A nanobody against a Roadblock/LAMTOR2 domain protein from Ochrophyta

The starting design is a 124-residue nanobody, modelled with all three CDR loops against a Roadblock/LAMTOR2 domain-containing protein from Ochrophyta. Structures and outcomes alike come from computation, not from an assay.

Target sequence: MSGNQANEVDEVIKELKKNKGFHGFVIMNNDGIVIRHEQMEYKTAVHHAYLVLDLCAKAKDHIRQLFEAPENEVESLRLKTSFYEMIISQHGNFTLVVVQMEEAVIPKEAAAEAEEKKAE

Starting nanobody: QVQLVESGGGLVQPGGSLRLSCAASGFTVSNYIDGWFRQDPGKEREFVAALSSGTSGTAYADSVKGRFTISRDNAKNTLYLQMNNPKPEDTAVYYCARLEYFGIISDADDYSYWGQGTQVTVSS

A model of the two together, with the target as the first chain:
């Protein structure tokens, strides 16, 4: 990554870290080469980079079958599991994956039950 | 530099109950996953349960689902494992652990911090 690109990336990362749920990131190029990663081992970053690029390629293919230009371009993907949320964004030759952990996943029924128990 | 200390192990009868505690001290990151693992002598550590810090996300090994419950008291910075209806095969040294990096929650090798362990023995 060249000097001007590195400065822009640092500023983006600084903004991402303001999110309370921030739990790491990986940046890769279109060939799956990890450019930068935090809060994960390198082998984890490489493994996820490979799978994320495959997922993005398939998502783009399917969206292009569902919609016509100009509404057929995928700008980002957001995936949520029981433990993590992954926000995947592609720009030019680079893909950014941000890993987050969020508290707002609790079902409303379960939250209401917990509130009633505390009120007792 | 997180420090983890387990307590609450001991002898329990099948069908009874036991609650393990893991007191955490030291601060590193605000988002992490806490887990319980167990180990028989000469065997690899086996995943038991995990709980995320930032969500209500939980995971359990199939062998303990419906019997064990993982929870946390954030005010006390303490992780719990409630062991209901324990079986002889649950006999093991139980470890609490903390995963601070993004990783595989059931893979012991991904956890950065470990307690010393507490022995649980299930006998009739």
């Amino acid at each position: 990554m060249s000097g001007n690109q590195a400065n822009e990336v640092d500023e983006v990362i600084k903004e991402l870290k303001k999110n309370k749920g921030f739990h790491g990131f990986v940046i890769m190029n279109n060939d799956g080469i990890v450019i930068r990663h935090e809060q994960m081992e390198y082998k984890t970053a490489v493994h996820h980079a490979y799978l994320v690029l495959d997922l993005c390629a398939k998502a783009k293919d399917h969206i292009r079958q569902l919609f016509e230009a100009p509404e057929n371009e995928v700008e980002s993907l957001r995936l949520k599991t029981s433990f993590y949320e992954m926000i995947i964004s592609q720009h030019g030759n680079f893909t950014l994956v941000v890993v987050q952990m969020e508290e707002a996943v609790i079902p409303k029924e379960a939250a209401a039950e917990a509130e009633e128990k505390k009120a007792e | 530099q997180v420090q983890l200390v387990e307590s609450g192990g001991g002898l329990v009868q099948p069908g009874g109950s036991l609650r393990l505690s893991c007191a955490a001290s030291g601060f590193t990151v605000s988002n992490y996953i806490d887990g319980w693992f167990r180990q028989d002598p000469g065997k690899e550590r086996e995943f038991v349960a995990a709980l995320s810090s930032g969500t209500s996300g939980t995971a359990y090994a199939d062998s303990v689902k419906g019997r064990f419950t993982i929870s946390r008291d954030n005010a006390k910075n303490t992780l719990y494992l409630q062991m209901n209806n324990p079986k002889p095969e649950d006999t093991a040294v139980y470890y609490c652990a903390r995963l601070e990096y993004f990783g595989i929650i059931s893979d012991a090798d991904d956890y950065s911090y470990w307690g010393q362990g507490t022995q649980v023995t299930v006998s009739s």

Residues are numbered sequentially along each chain, not by an antibody scheme. In CDR1, Asn31 hydrogen-bonds with the target's Lys20, Phe22 and His23. Binder residues Ile33, Ala50, Ser52, Ala59 and Ile105 gather around the target's Phe83, while Thr55 rests on its Glu102. In CDR3, Tyr101 and Phe102 lie along the target's Gln39 and Met40. Each new design is made from the best so far, called the working design, and compared with it.

Predicted binding improves after p.Asn31Leu. The asparagine's hydrogen bonds disappear, but leucine keeps the contact with the target's Gly21 and Met101, and the backbone of binder Gly103 gains a hydrogen bond to target Tyr84. A nonpolar side chain plausibly suits the methionine, although the gain could also come from CDR3 settling differently. This becomes the working design.

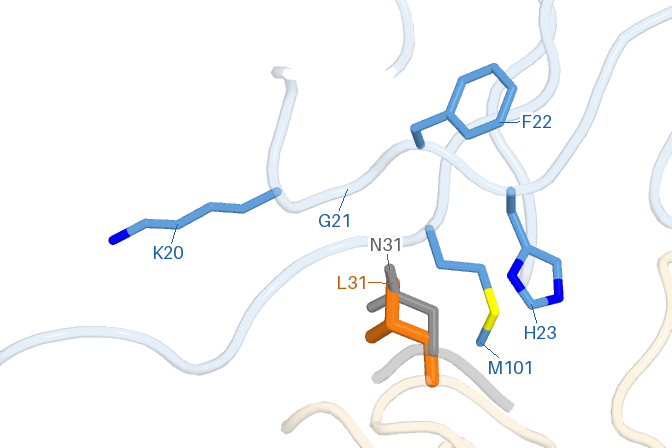
The p.Asn31Leu site, with the old side chain gray, the new one orange, and target residues including Gly21, His23 and Met101 blue. Throughout, dashed lines are the polar contacts of just the one model drawn; the description keeps to bonds found in a majority of the models.

The binder bearing p.Ala50Val and p.Phe102Tyr is predicted to engage the target far less tightly than the working design. No reliable pose emerges. Ala50 sat against target Phe83, and Phe102 against Met40, Thr44, His48, Tyr84 and Val99. Either valine's extra bulk or tyrosine's hydroxyl could be hard to accommodate, and the pair cannot be separated. Neither is kept.

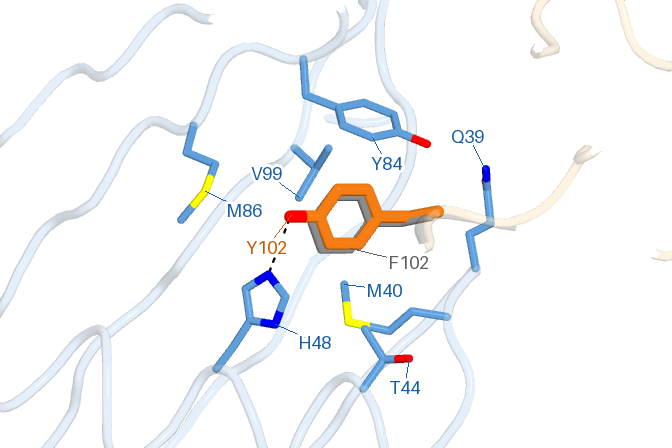
The p.Phe102Tyr site with target Met40, Thr44, His48, Tyr84 and Val99.

With p.Leu31Tyr, the design underperforms the working design in the model. Tyrosine still touches the target's Gly21 and Met101 and adds a hydrogen bond to the Gly21 backbone, while binder Thr55 gains one to the backbone of target Ser82. These contacts do not explain the decline, and they show that extra hydrogen bonds are no guarantee of progress. Leu31 stays.

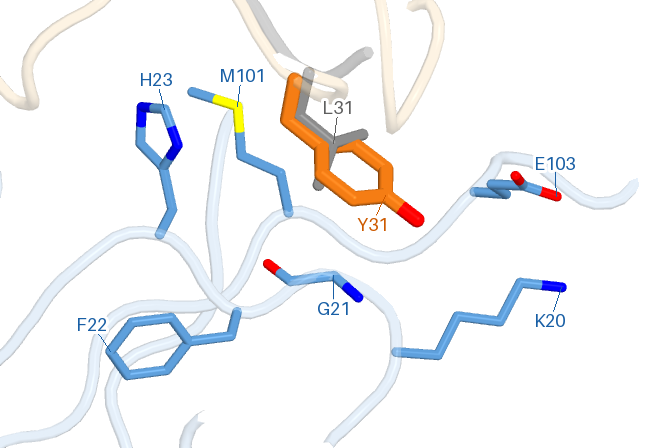
The p.Leu31Tyr site with target Gly21 and Met101.

I'd call p.Ser52Leu with p.Leu99Ile a heavy loser for predicted binding. Ser52 lay against target Phe83, whereas binder Leu99 only grazed Tyr84, and the variant cannot be placed with confidence. One mutation adds bulk at a contact and the other moves a branch nearer the CDR3 backbone, but this design alone cannot apportion blame. Both are dropped.

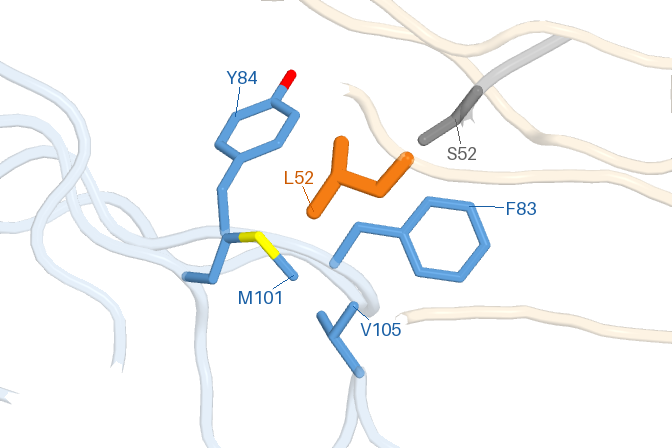
The p.Ser52Leu site with target Phe83, Tyr84 and Met101.

Against the working design, p.Leu99Trp is expected to lose badly on binding. Replacing leucine's glancing contact with target Tyr84 by a large indole leaves no dependable pose. A light contact need not mean spare room, and this side chain may help to support CDR3. Leu99 is retained.

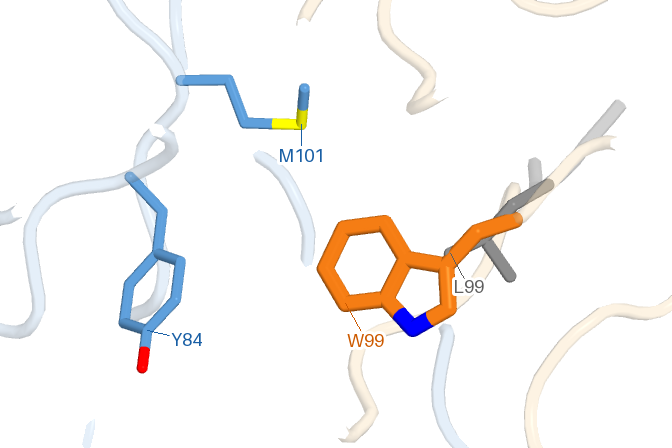
The p.Leu99Trp site with target Tyr84 and Met101.

For p.Gly54Ser with p.Phe102Val, computed binding improves over the working design. Serine rests against target Glu102, which glycine hardly reached. Valine gives up the phenylalanine's contacts with the helical residues Thr44 and His48, yet keeps Met40, Tyr84, Val99 and the backbone hydrogen bond to Gln39. A compact hydrophobic side chain therefore seems sufficient here, though neither mutation can be credited alone. Both enter the working design.

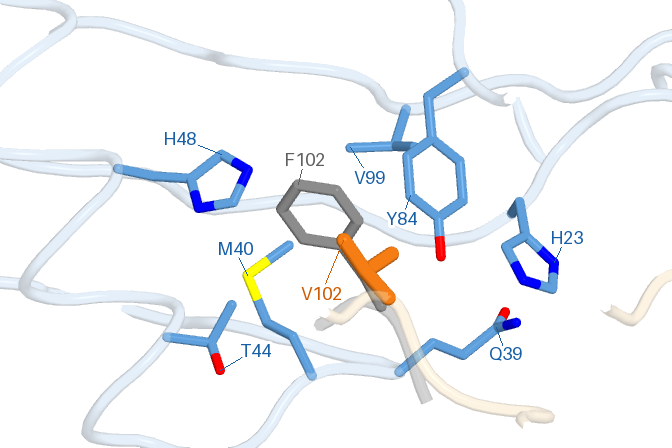
The p.Phe102Val site with target Gln39, Met40, Thr44, His48, Tyr84 and Val99.

Modelled binding is essentially unchanged after p.Tyr101Leu. Leucine keeps the contacts with the target's Gln39 and Glu41 but loses Met40 and a backbone hydrogen bond to Tyr84. Meanwhile, binder Ser54 and Thr55 gain hydrogen bonds to the backbones of target Met101 and Ser82, respectively, which may compensate. The ring appears dispensable, but with no advantage to the swap, Tyr101 remains.

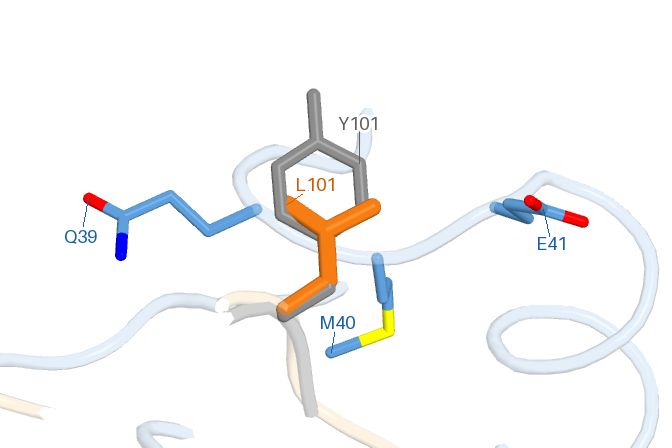
The p.Tyr101Leu site with target Gln39, Met40 and Glu41.

The binder bearing p.Ala59Tyr is expected to hold the target much less tightly than the working design. Alanine's methyl group met target Phe83, and with tyrosine the model finds no convincing arrangement. Aromatic rings can stack well, but here the added ring probably competes for the space Phe83 occupies. Ala59 stays.

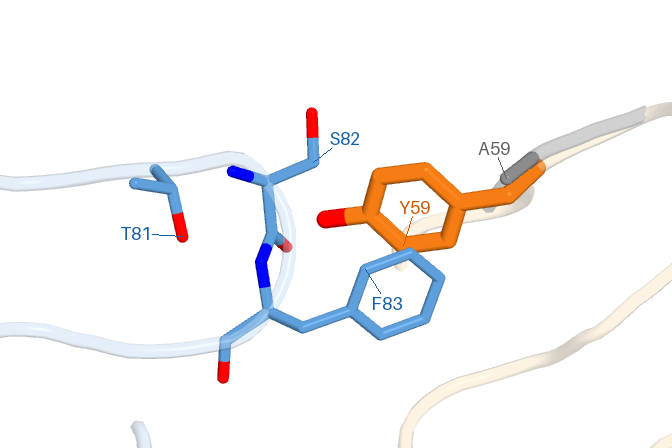
The p.Ala59Tyr variant laid onto the earlier design's pose, with target Thr81, Ser82 and Phe83.

Combining p.Leu31His and p.Val102Pro gives a design that falls far below the working design in predicted binding. No trustworthy pose remains to inspect. Histidine puts a polar ring where leucine met the target's Gly21 and Met101, and proline constrains the backbone that hydrogen-bonded to target Gln39. Either could matter, and neither is carried forward.

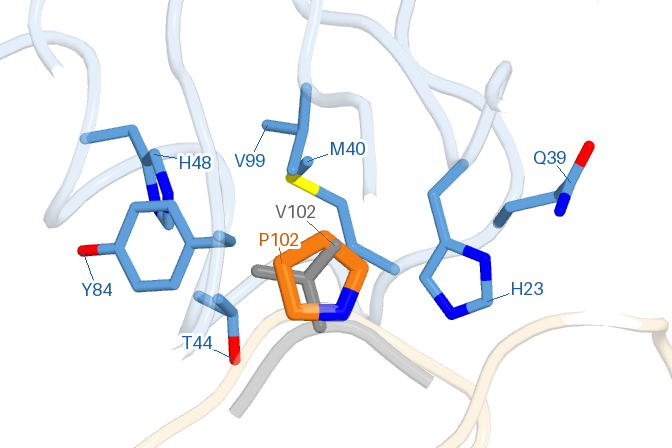
The p.Val102Pro site in the paired variant, with target Gln39, Met40, Tyr84 and Val99.

I'd call p.Val102Pro on its own a severe loss for modelled binding. The pose is again unresolved, so proline is enough to account for the previous result, and the histidine's effect remains unknown. Both phenylalanine and valine made a backbone hydrogen bond with target Gln39. Proline lacks an amide hydrogen and restricts backbone angles, so it likely disrupts that pairing. Val102 is kept.

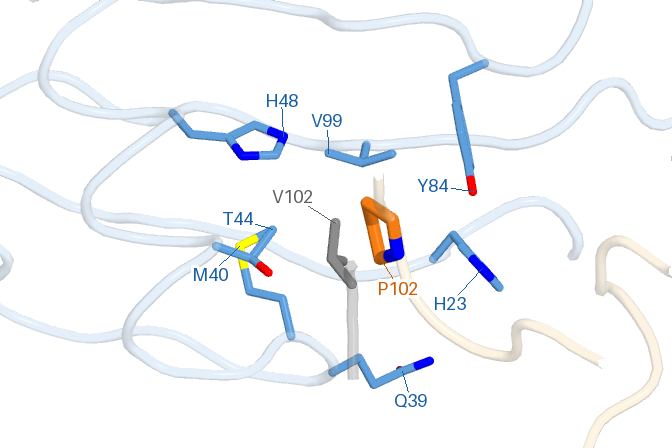
The lone p.Val102Pro mutation with target Gln39, Met40, Tyr84 and Val99.

Against the working design, p.Ser52Tyr loses by a wide margin in predicted binding. Serine fitted beside target Phe83, while the tyrosine variant has no well-defined placement. Tyrosine also offers a hydroxyl, but on a far larger side chain, which suggests that space is limited here. Ser52 stays.

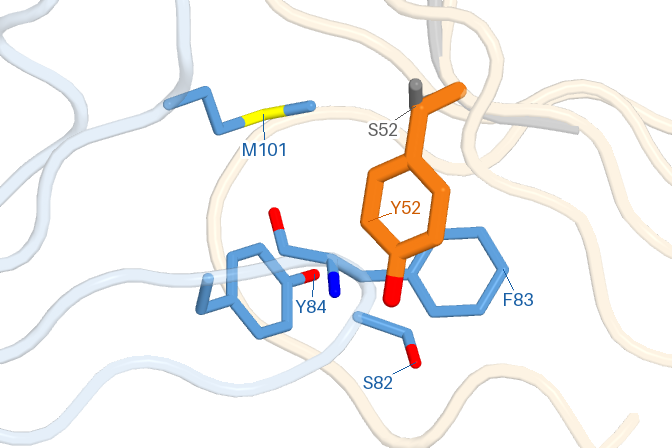
The p.Ser52Tyr variant laid onto the earlier design's pose, with target Ser82, Phe83, Tyr84 and Met101.

With p.Ile105Val, predicted binding improves over the working design. Isoleucine touched both Phe83 and Tyr84 of the target, whereas valine, one carbon smaller, touches only Phe83. The lost contact does not itself explain a gain, but trimming the side chain may let the binder sit more comfortably around these rings while keeping a hydrophobic surface. The working design takes on Val105.

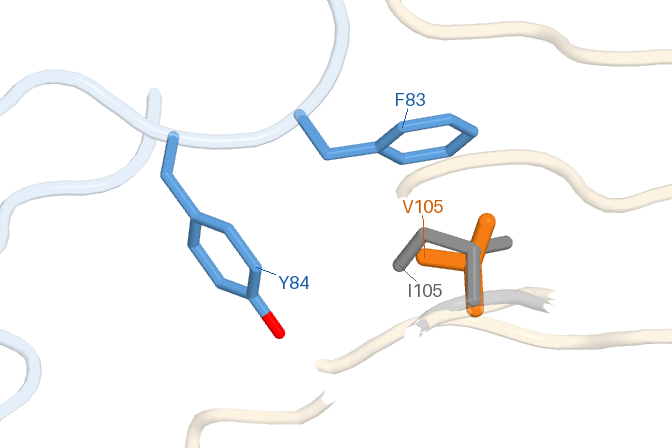
The p.Ile105Val site with target Phe83 and Tyr84.

Computed binding is reduced after p.Ser53Arg. Serine only brushed the target's Met101 and Ala104. Arginine leans on Ala104 but forms no salt bridge, despite the glutamates nearby in the target sequence. Holding a long, charged side chain without a partner may cost more than the contact returns. Ser53 is retained.

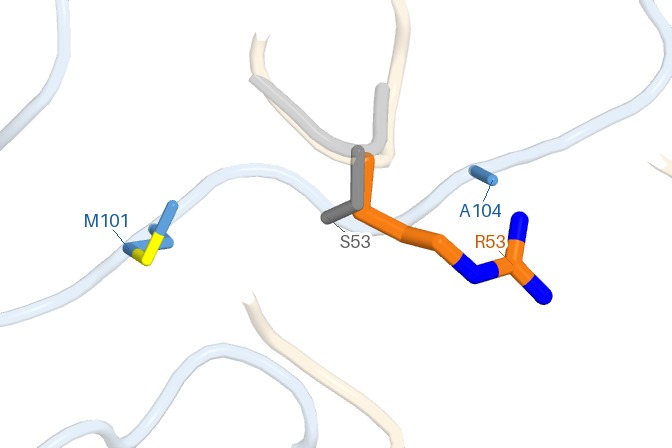
The p.Ser53Arg site with target Met101 and Ala104.

The binder bearing p.Leu31Asn is predicted to engage the target about as tightly as the working design. The restored asparagine loses Gly21, keeps Met101 and hydrogen-bonds to the backbones of target Lys20 and Ala104. Leucine's earlier advantage thus seems to depend on the rest of the binder, with polar contacts now making up for lost packing. Leu31 remains in place.

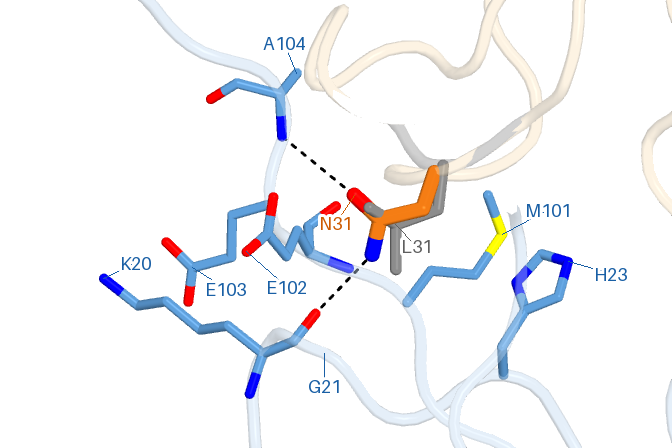
The p.Leu31Asn site with target Lys20, Gly21, Met101 and Ala104.

With p.Ser52Asp, the design greatly underperforms the working design in the model. Serine's contact with target Phe83 gives way to an uncertain pose. Aspartate is only modestly larger, so size may not be the whole problem, as a carboxylate is costly to shield from water beside an aromatic ring. The mutation is discarded.

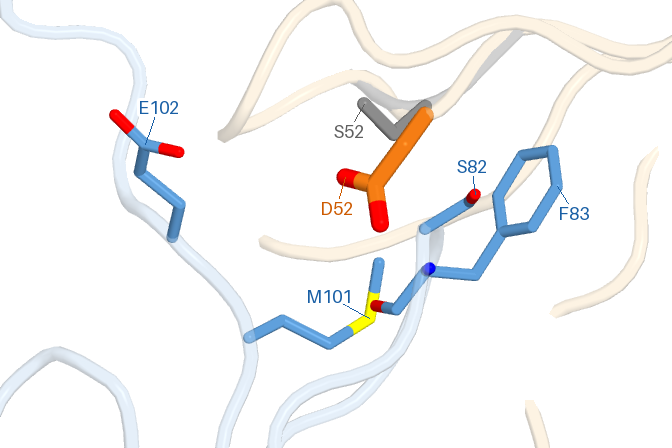
The p.Ser52Asp variant laid onto the earlier design's pose, with target Ser82, Phe83, Met101 and Glu102.

I'd call p.Leu31Met with p.Ser52Pro a large setback for expected binding. Methionine keeps target Met101 and trades Gly21 for Glu103. Proline still meets target Phe83, but binder Ser56 loses its hydrogen bond to target Glu102. Proline may reshape CDR2, although methionine's share of the loss is unknown. Neither is adopted.

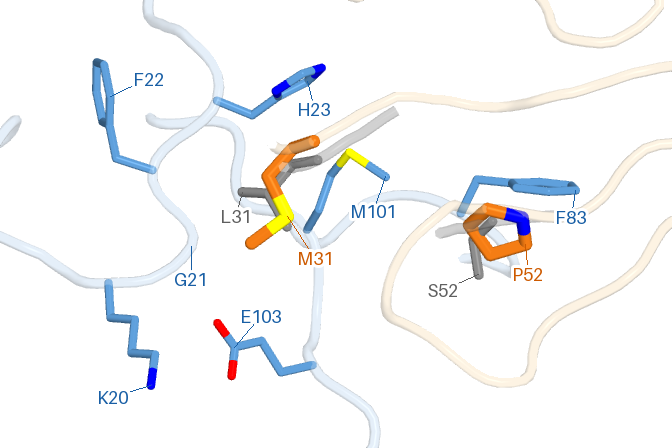
The p.Leu31Met and p.Ser52Pro sites with target Gly21, Phe83, Met101 and Glu103.

Against the working design, p.Ser52Leu alone is predicted to lose heavily on binding. Where serine met target Phe83, leucine leaves the complex without a credible pose. This mutation could therefore explain the earlier loss alongside p.Leu99Ile. Since nonpolar, aromatic and acidic replacements all fare badly, the site probably needs serine's small size. Ser52 stays.

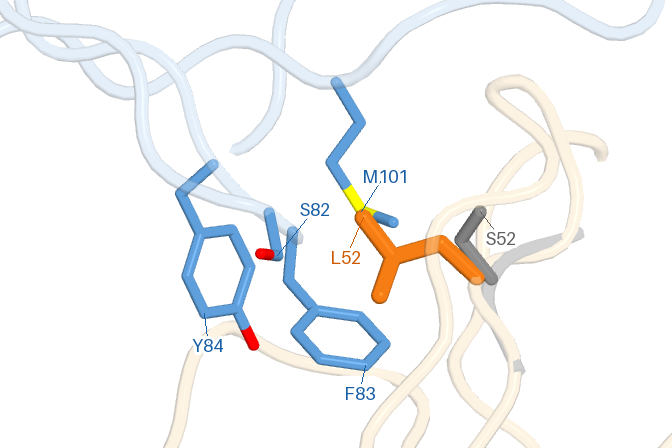
The p.Ser52Leu variant laid onto the earlier design's pose, with target Ser82, Phe83, Tyr84 and Met101.

With p.Ser56Asn, modelled binding deteriorates versus the working design. Serine hydrogen-bonded to target Glu102, but asparagine makes no lasting contact, and binder Ile33 loses target Met101. Binder Thr55 gains contact with Glu102 and a hydrogen bond to the Ser82 backbone, and binder Glu100 gains a backbone hydrogen bond to Gln39, apparently without making up the difference. The short hydroxyl seems better placed for the glutamate, and Ser56 is kept.

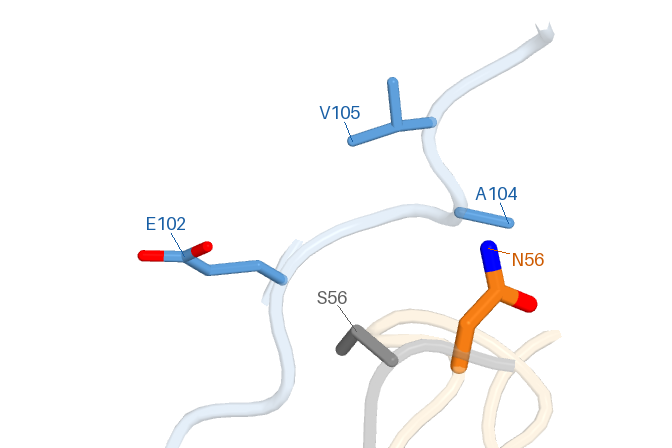
The p.Ser56Asn site with target Glu102, Ala104 and Val105.

The best design overall carries p.Asn31Leu, p.Gly54Ser, p.Phe102Val and p.Ile105Val. Its predicted binding is far better than that of the start, although confidence in the modelled interface is only moderate.

Final nanobody: QVQLVESGGGLVQPGGSLRLSCAASGFTVSLYIDGWFRQDPGKEREFVAALSSSTSGTAYADSVKGRFTISRDNAKNTLYLQMNNPKPEDTAVYYCARLEYVGIVSDADDYSYWGQGTQVTVSS

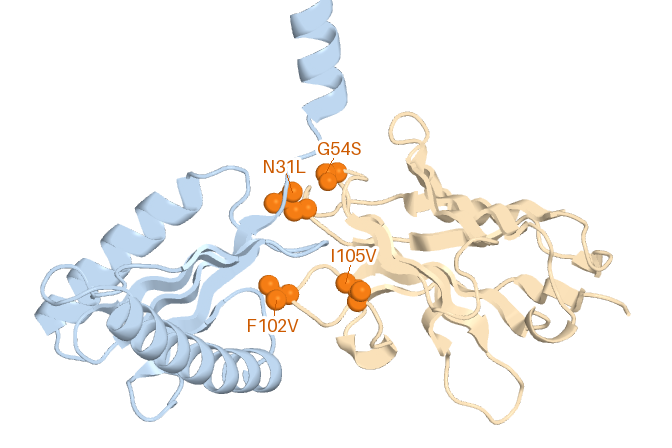
The whole final complex, with the target pale blue, the binder pale orange and the side chains that differ from the start as orange spheres.

The predictions favor a binder that leaves room for the target's Phe83 and Tyr84. Binder Ile33, Ala50, Ser52, Ala59 and Val105 surround Phe83, with small side chains preferred at 52 and 59 and valine preferred to isoleucine at 105. The evidence for alanine at 50 comes only from a paired mutation.

They also favor a CDR3 whose backbone can hydrogen-bond to the target, through binder Glu100 to His23, Val102 to Gln39 and Gly103 to Tyr84. A compact hydrophobic residue at 102 covers the target's Met40, Tyr84 and Val99 without needing to reach the helix. Serines at binder positions 54 and 56 suit target Glu102, with the direct evidence at 56. There is more latitude at 31, where leucine or asparagine serves beside target Met101, and at 101, where tyrosine or leucine will do.

The changes the predictions disfavor are bulk or negative charge at 52, tyrosine at 31 or 59, arginine at 53, asparagine at 56, tryptophan at 99 and proline at 102. On this surface, a close fit from modest side chains appears to count for more than added contacts.